# Side-chain changes in a minibinder against SdhE

A protein surface that mixes oily side chains with charged ones poses an awkward problem. A binder has to cover the hydrophobic patches without stripping water from polar groups and leaving them unpaired. The site considered here, on the bacterial FAD assembly factor SdhE, is such a surface, with leucine, valine, methionine and phenylalanine lying among acidic residues and arginines.

The target sequence: MSNLDSKAKLRWACRRGMLELDVLLRPFVDEAYDALTDNDKAIFQRLLTADDPDLFAWFMGHEKCEDAELDYMVKTILNRVRV

The starting design, an 81-residue minibinder: SGLARLRQILADMMRAAMQVFRDAGVPDPASLFPYRDPNDPNGVIVKDRNGRVLPMSERDQARLRAAKREARRRYDALLAQ

Co-folded model of the target and the binder:
């Protein structure tokens, strides 16, 4: 379930301070997150608990995430990139 | 593609940062990441994998800030297309 307080906390969790992460995570939360299923929302929230170096390596394609649900979410985020 | 162009901008920034780390003689440059300074919007702080702040010389910090500014400029230009 998403509400204004929940969304605001999510947006703060996406502000990692690394440019590489912030430019991917923030637009996704703003543009795609609300349309996700409840299951995919939970996977996204779990992805945000990963360490920044792991997220960086997954998003840049340097490493594949071994967690199938998180790997799916990484690909979902990358497929939504609009630049 | 837009993703490929974004990744190139980010990769170029990290390559420049890695060169600063190598020139500074740090033991494991690949473990270091440049972050936004929460107290200075133009500033950069360097953290290792554990989140520990690594002090950098003023010259090294200036080089990191320059790399960040260029990446931001290119990203903003990409968004404006």
């Amino acid at each position: 379930m998403s509400n204004l307080d929940s969304k605001a906390k999510l947006r703060w969790a996406c502000r990692r301070g690394m440019l590489e992460l912030d430019v991917l995570l923030r637009p996704f939360v703003d543009e795609a997150y609300d349309a996700l299923t409840d299951n995919d929302k939970a996977i996204f929230q779990r992805l945000l608990t990963a360490d920044d170096p792991d997220l960086f390596a997954w998003f840049m394609g340097h490493e594949k995430c071994e967690d199938a649900e998180l790997d799916y979410m990484v690909k979902t985020i990358l497929n939504r990139v609009r630049v | 593609s837009g993703l490929a162009r974004l990744r190139q901008i980010l990769a170029d920034m990290m390559r420049a940062a890695m060169q600063v780390f190598r020139d500074a003689g740090v033991p494991d440059p690949a473990s270091l990441f440049p972050y936004r300074d929460p107290n200075d919007p133009n500033g950069v702080i360097v953290k290792d994998r554990n989140g520990r702040v690594l002090p950098m010389s003023e010259r090294d910090q200036a080089r990191l800030r320059a790399a960040k500014r260029e990446a931001r400029r290119r990203y903003d230009a990409l968004l404006a297309q």

The binder met SdhE mainly through two helices and a strand. Each step made one change to the parent sequence, meaning the best design up to that point. All structures and effects on binding were computed rather than measured, with each verdict reflecting how a structure prediction model judged the interface.

Step 1. G2I put a branched side chain near the start of the binder's first helix, where glycine had only grazed the target's V83. Predicted affinity decreased sharply, and the change was dropped. The variant could not be placed on the target with confidence, so a lack of room for isoleucine was only a guess at the cause.

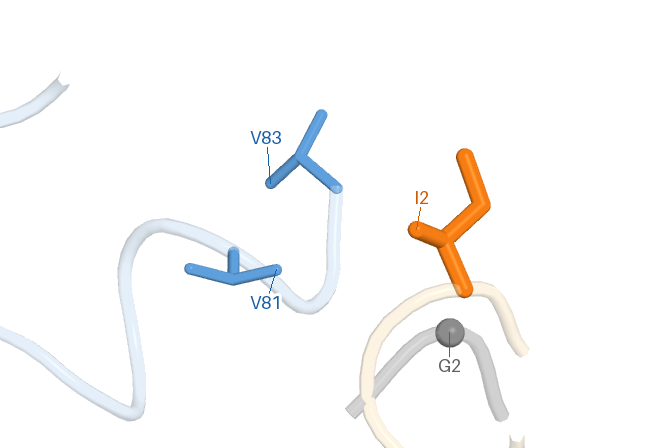
G2I near target V81 and V83, with the old residue in gray, the new one in orange and target residues in blue. Here and below, any dashes link polar atoms that lie close in one sampled model; the text counts only contacts that most of the models share.

Step 2. On the binder's strand, F33 rested against the target's M18, P53 and F56, and F33L exchanged its ring for a smaller aliphatic group. This was expected to reduce affinity greatly, so F33 stayed. No reliable bound arrangement emerged. Leucine is also hydrophobic, which suggested that the size or flat shape of the ring mattered.

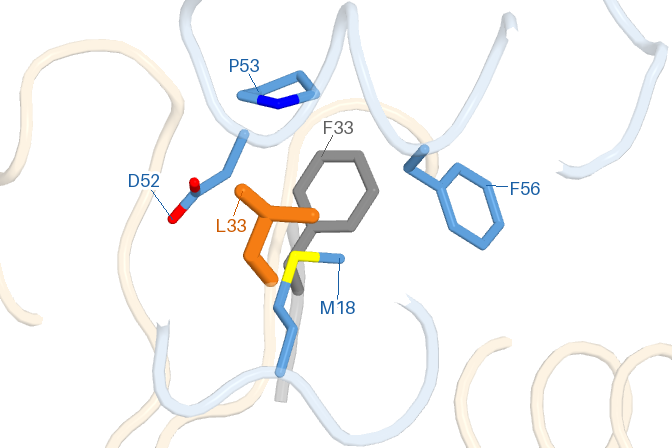
F33L laid onto the parent's pose, with target M18, D52, P53 and F56.

Step 3. P34L altered the next strand residue, a proline in faint contact with the target's G17 and M18. A large decrease in predicted affinity left the parent sequence as it was. The variant's position on SdhE was uncertain. Because proline restricts the backbone, it may have helped hold its neighbors in place while touching little itself.

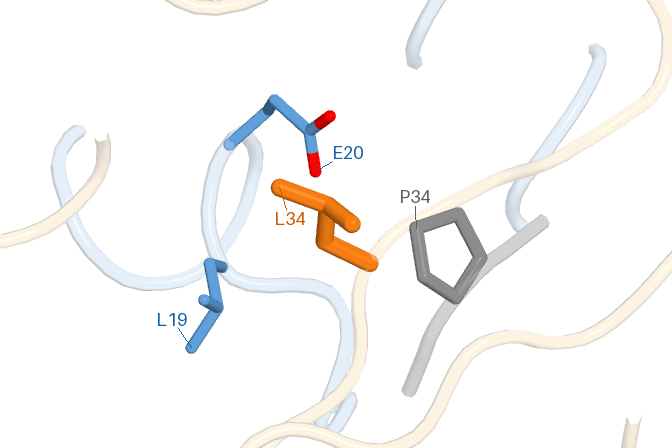
P34L with target L19 and E20.

Step 4. M13 in the binder's first helix lay against the target's L19 and E20, and M13H replaced it with a polar ring. Predicted affinity increased greatly, and the variant became the parent sequence. Histidine kept the L19 contact and formed a hydrogen bond to E20, while the binder's M14 lost contact with that glutamate. Giving the carboxylate a polar partner probably suited it better than surrounding it with methionines.

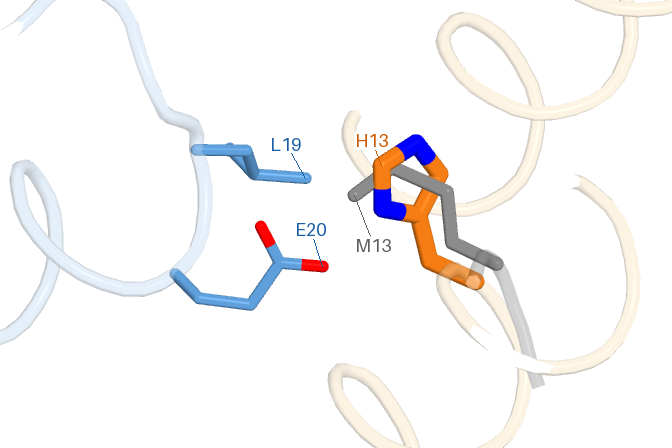
M13H beside target L19 and E20.

Step 5. F33D placed a short acid where the binder's phenylalanine had covered M18, P53 and F56 of SdhE. The change was expected to reduce affinity severely and was set aside. There was no trustworthy complex to inspect, but aspartate would probably have left this hydrophobic patch poorly covered, and its charge would have been costly to bury.

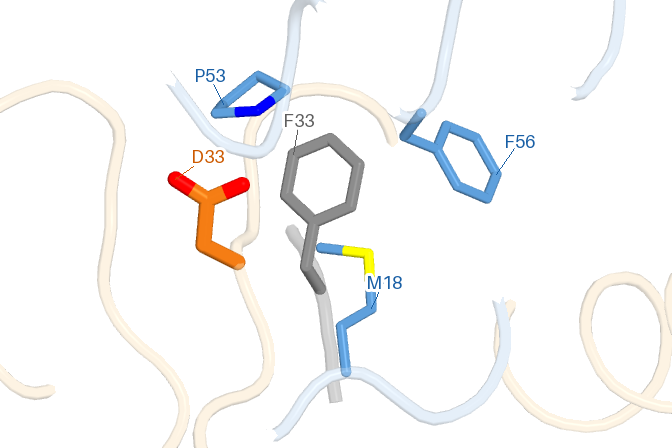
F33D laid onto the parent's pose, with target M18, P53 and F56.

Step 6. The binder's L10, in the first helix, touched the target's E20, V23 and M60. L10I kept the size of the side chain but moved its branch point toward the backbone. Predicted affinity fell steeply, and leucine was retained. Isoleucine still reached E20 and M60 but traded V23 for F56. Nearby, binder H13 lost target L19, while binder L6 and M14 picked up target V23 and E20, respectively. The different shape seemed to have unsettled the packing along the helix.

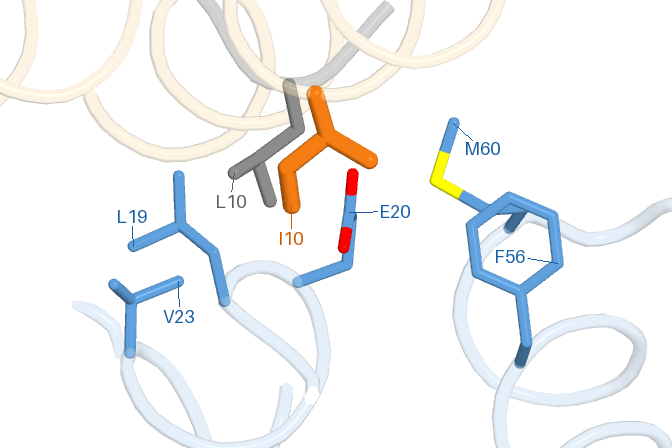
L10I among target L19, E20, V23, F56 and M60.

Step 7. R36E reversed a charge on the binder's strand. The arginine had lain against the target's G17, sharing a backbone hydrogen bond with it, close to the positive charge of target R15. Predicted affinity was essentially unchanged, and the parent sequence stood. Glutamate preserved both interactions with G17 but sat near the target's acidic D22, and binder L6 gained contact with target V23. One repulsion may simply have replaced another.

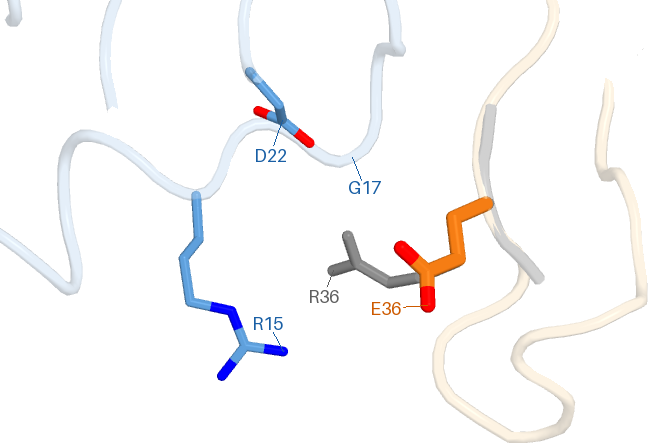
R36E with target R15, G17 and D22.

Step 8. R36N swapped the same arginine, next to the target's G17 and R15, for a neutral amide. This was expected to leave affinity about the same and was not adopted. Asparagine maintained the packing and backbone hydrogen bond with G17 and had no like-charge neighbor. Relieving the repulsion from R15 was apparently not enough to make a difference.

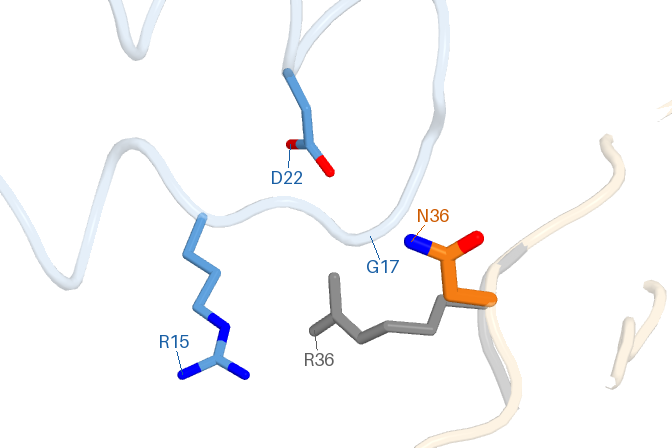
R36N with target R15, G17 and D22.

Step 9. In the binder's second helix, Y75 leaned on the target's V23. Y75S kept a hydroxyl group but removed the ring. Predicted affinity decreased markedly, so tyrosine stayed. Serine made no lasting contact with SdhE and was presumably too short to reach the valine.

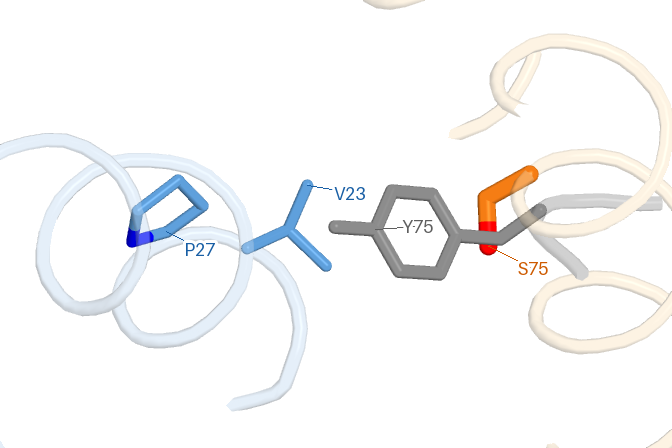
Y75S near target V23 and P27.

Step 10. G2W introduced the largest side chain at the first-helix glycine that had just brushed the target's V83. It was expected to reduce affinity substantially and was discarded. Tryptophan settled against target R82 and V83, but binder L3 lost target V81 and binder L78 lost target V83. Together with G2I, this suggested that bulk here interfered with existing packing around the end of the target chain.

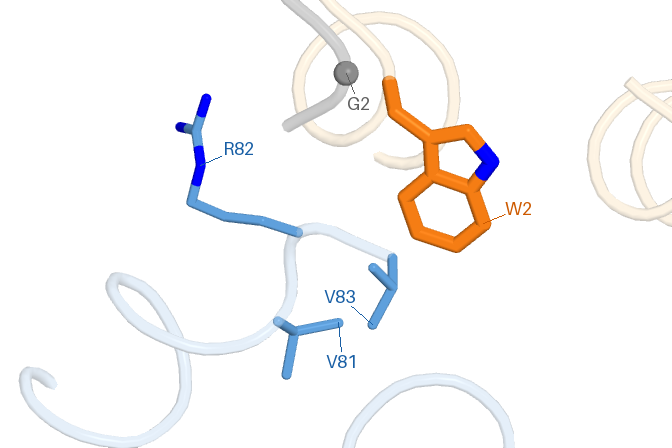
G2W beside target V81, R82 and V83.

Step 11. Y75Q replaced the binder's tyrosine over target V23 with a flexible polar residue longer than serine. The decrease in predicted affinity was large, and the parent sequence was kept. Glutamine still touched V23, so the contacts alone did not explain the result. A broad aromatic face may have covered the valine better or supported the binder's own fold.

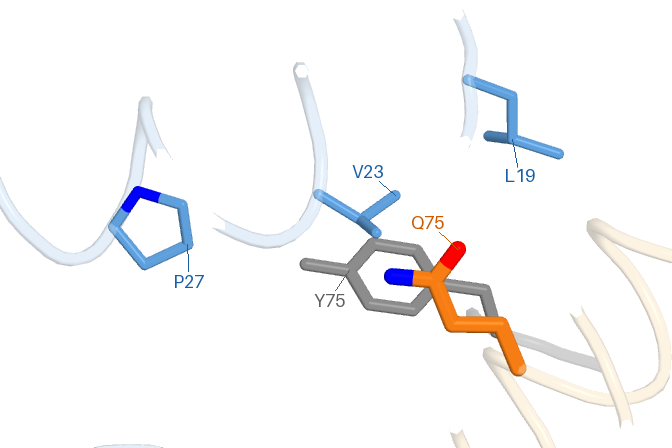
Y75Q with target L19, V23 and P27.

Step 12. R72, in the binder's second helix, made only glancing contact with the target's L19, and R72K exchanged it for another positive residue. Predicted affinity hardly moved, and arginine remained. Lysine touched L19 just as lightly, as seemed reasonable for a conservative change at a marginal contact.

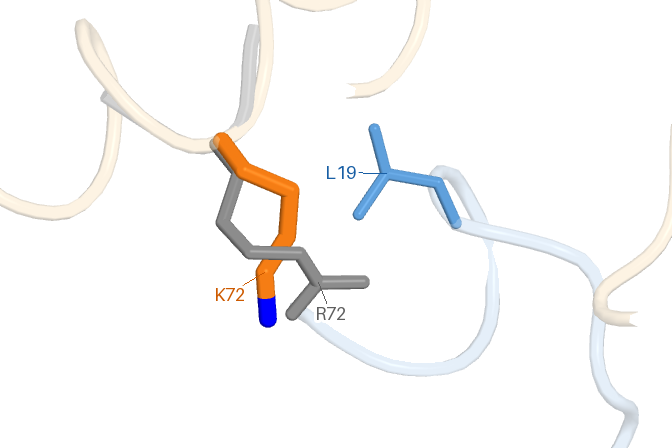
R72K near target L19.

Step 13. L6E put a carboxylate in the binder's first helix, where leucine had skimmed the target's V23, L24 and V81. This was expected to reduce affinity by a wide margin and was not carried forward. The prediction gave no dependable binding mode. Although the leucine's contacts were light, all were hydrophobic, and a charge was probably hard to accommodate there.

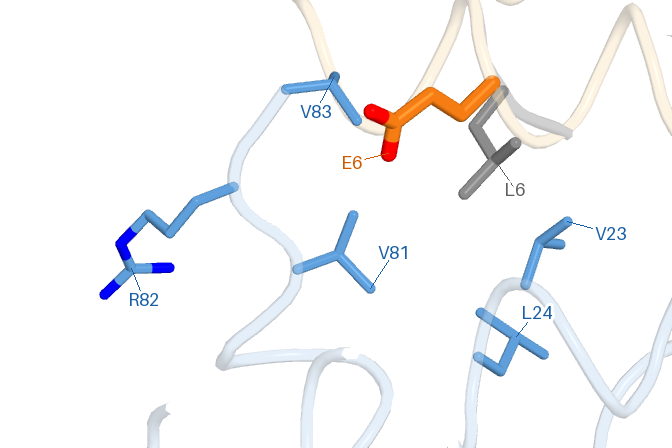
L6E laid onto the parent's pose, with target V23, L24, V81, R82 and V83.

Step 14. R36D brought a short acid to the strand position where arginine bonded to the backbone of target G17 and approached target R15. Predicted affinity increased, and D36 joined H13 in the parent sequence. Aspartate kept the G17 interactions and lay near target D22, just as glutamate had, so the contacts did not account for the gain. Since neither glutamate nor asparagine had helped, short length and negative charge may have been needed together.

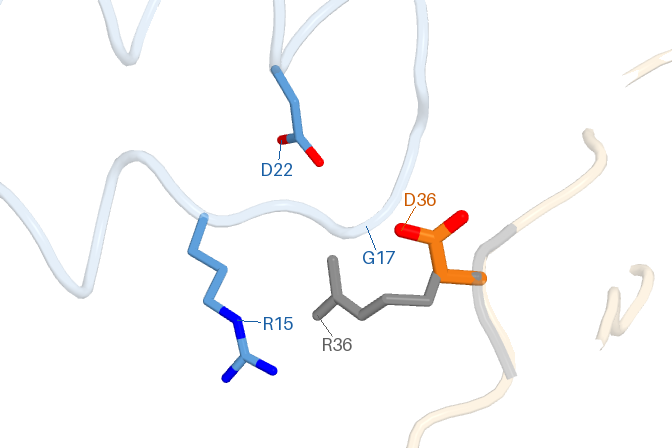
R36D with target R15, G17 and D22.

Step 15. F33Y added a hydroxyl to the binder ring that sat on the target's M18, P53 and F56. Affinity was expected to stay about level, and phenylalanine was retained. Tyrosine engaged the same residues. Set beside the leucine and aspartate variants, this pointed to the aromatic ring as the important feature.

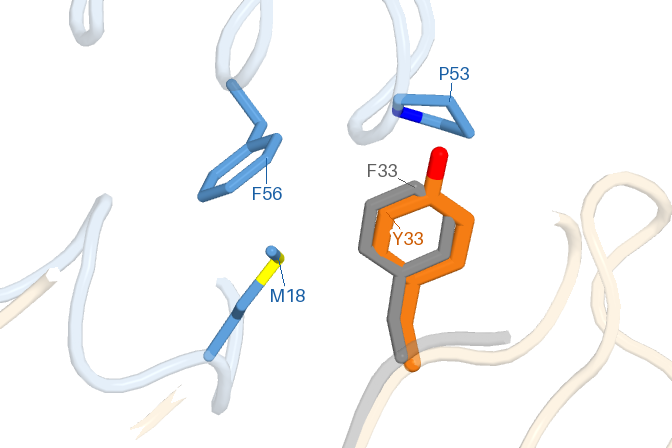
F33Y against target M18, P53 and F56.

Step 16. The binder's M14, in the first helix, touched the target's F56, and M14R replaced it with a longer, positively charged residue. The change was expected to enhance affinity and entered the parent sequence. Arginine also lay against F56, while binder L10 lost a contact with target L19. No salt bridge appeared for the arginine, leaving the cause uncertain. Its charge might have interacted favorably with the aromatic ring or with the acidic surroundings.

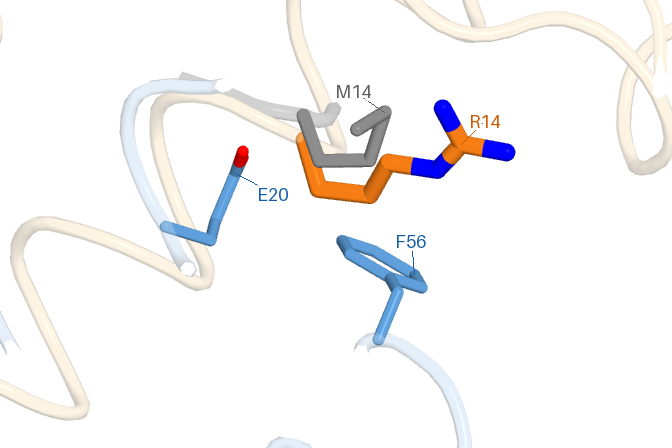
M14R with target E20 and F56.

Step 17. Y35F removed the hydroxyl from a strand tyrosine that contacted the target's R16, G17, M18 and D52 and formed a hydrogen bond to D52. Predicted affinity showed no clear change, so tyrosine stayed. Phenylalanine gave up the hydrogen bond and the R16 contact but kept the rest. The bond may have contributed little overall, because both partners could otherwise bond to water.

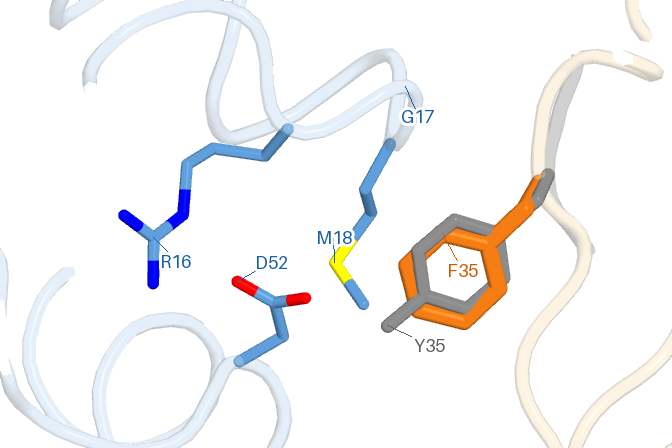
Y35F among target R16, G17, M18 and D52.

Step 18. H13M restored the starting residue in a binder that now carried R14 and D36. The histidine had touched the target's L19 and hydrogen-bonded to its E20. Predicted affinity decreased, and histidine was kept. Methionine contacted target L19, E20 and V23 without that bond, and the binder shifted. Binder G2 gained a backbone hydrogen bond to target R82 and binder L6 met target L24 and V81, but binder L3 lost V81 and binder L10 lost E20 and V23. As in step 4, a polar partner for E20 appeared to be valuable.

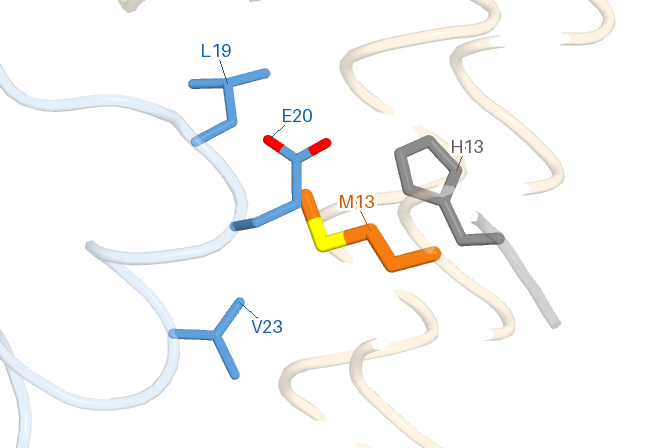
H13M beside target L19, E20 and V23.

The best design was the one from step 16, which combined M13H, M14R and R36D. It had a confidently modelled interface and a much higher predicted affinity than the start.

Its sequence: SGLARLRQILADHRRAAMQVFRDAGVPDPASLFPYDDPNDPNGVIVKDRNGRVLPMSERDQARLRAAKREARRRYDALLAQ

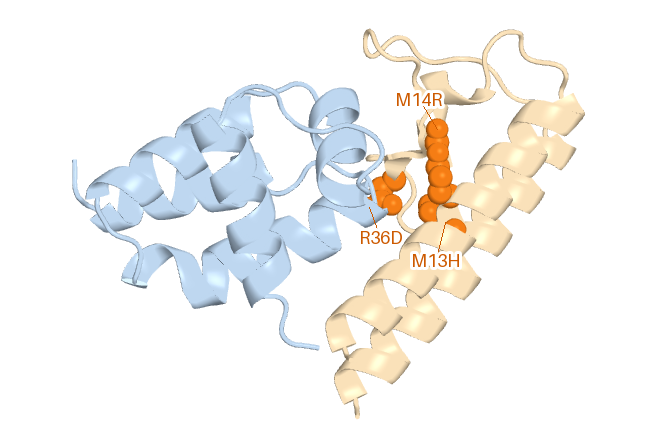
The whole final complex, with SdhE in pale blue, the binder in pale orange and the side chains changed by M13H, M14R and R36D as orange spheres.

For a binder to this site, the predictions favored closely fitted hydrophobic contacts. On the binder's strand, that meant an aromatic ring at position 33, either phenylalanine or tyrosine, over the target's M18, P53 and F56. In the helices, it meant leucine rather than isoleucine at position 10, against target E20, V23 and M60, and tyrosine at position 75 over target V23. Either ring served at binder position 35, and either arginine or lysine at position 72.

Around that packing, the predictions favored histidine at binder position 13 as a hydrogen-bond partner for target E20, arginine at position 14 against target F56, and aspartate at position 36, where the backbone bond to target G17 survived every change tried. They argued against bulky residues at binder position 2, acids at positions 6 and 33, leucine in place of F33 or P34, and smaller polar residues in place of Y75.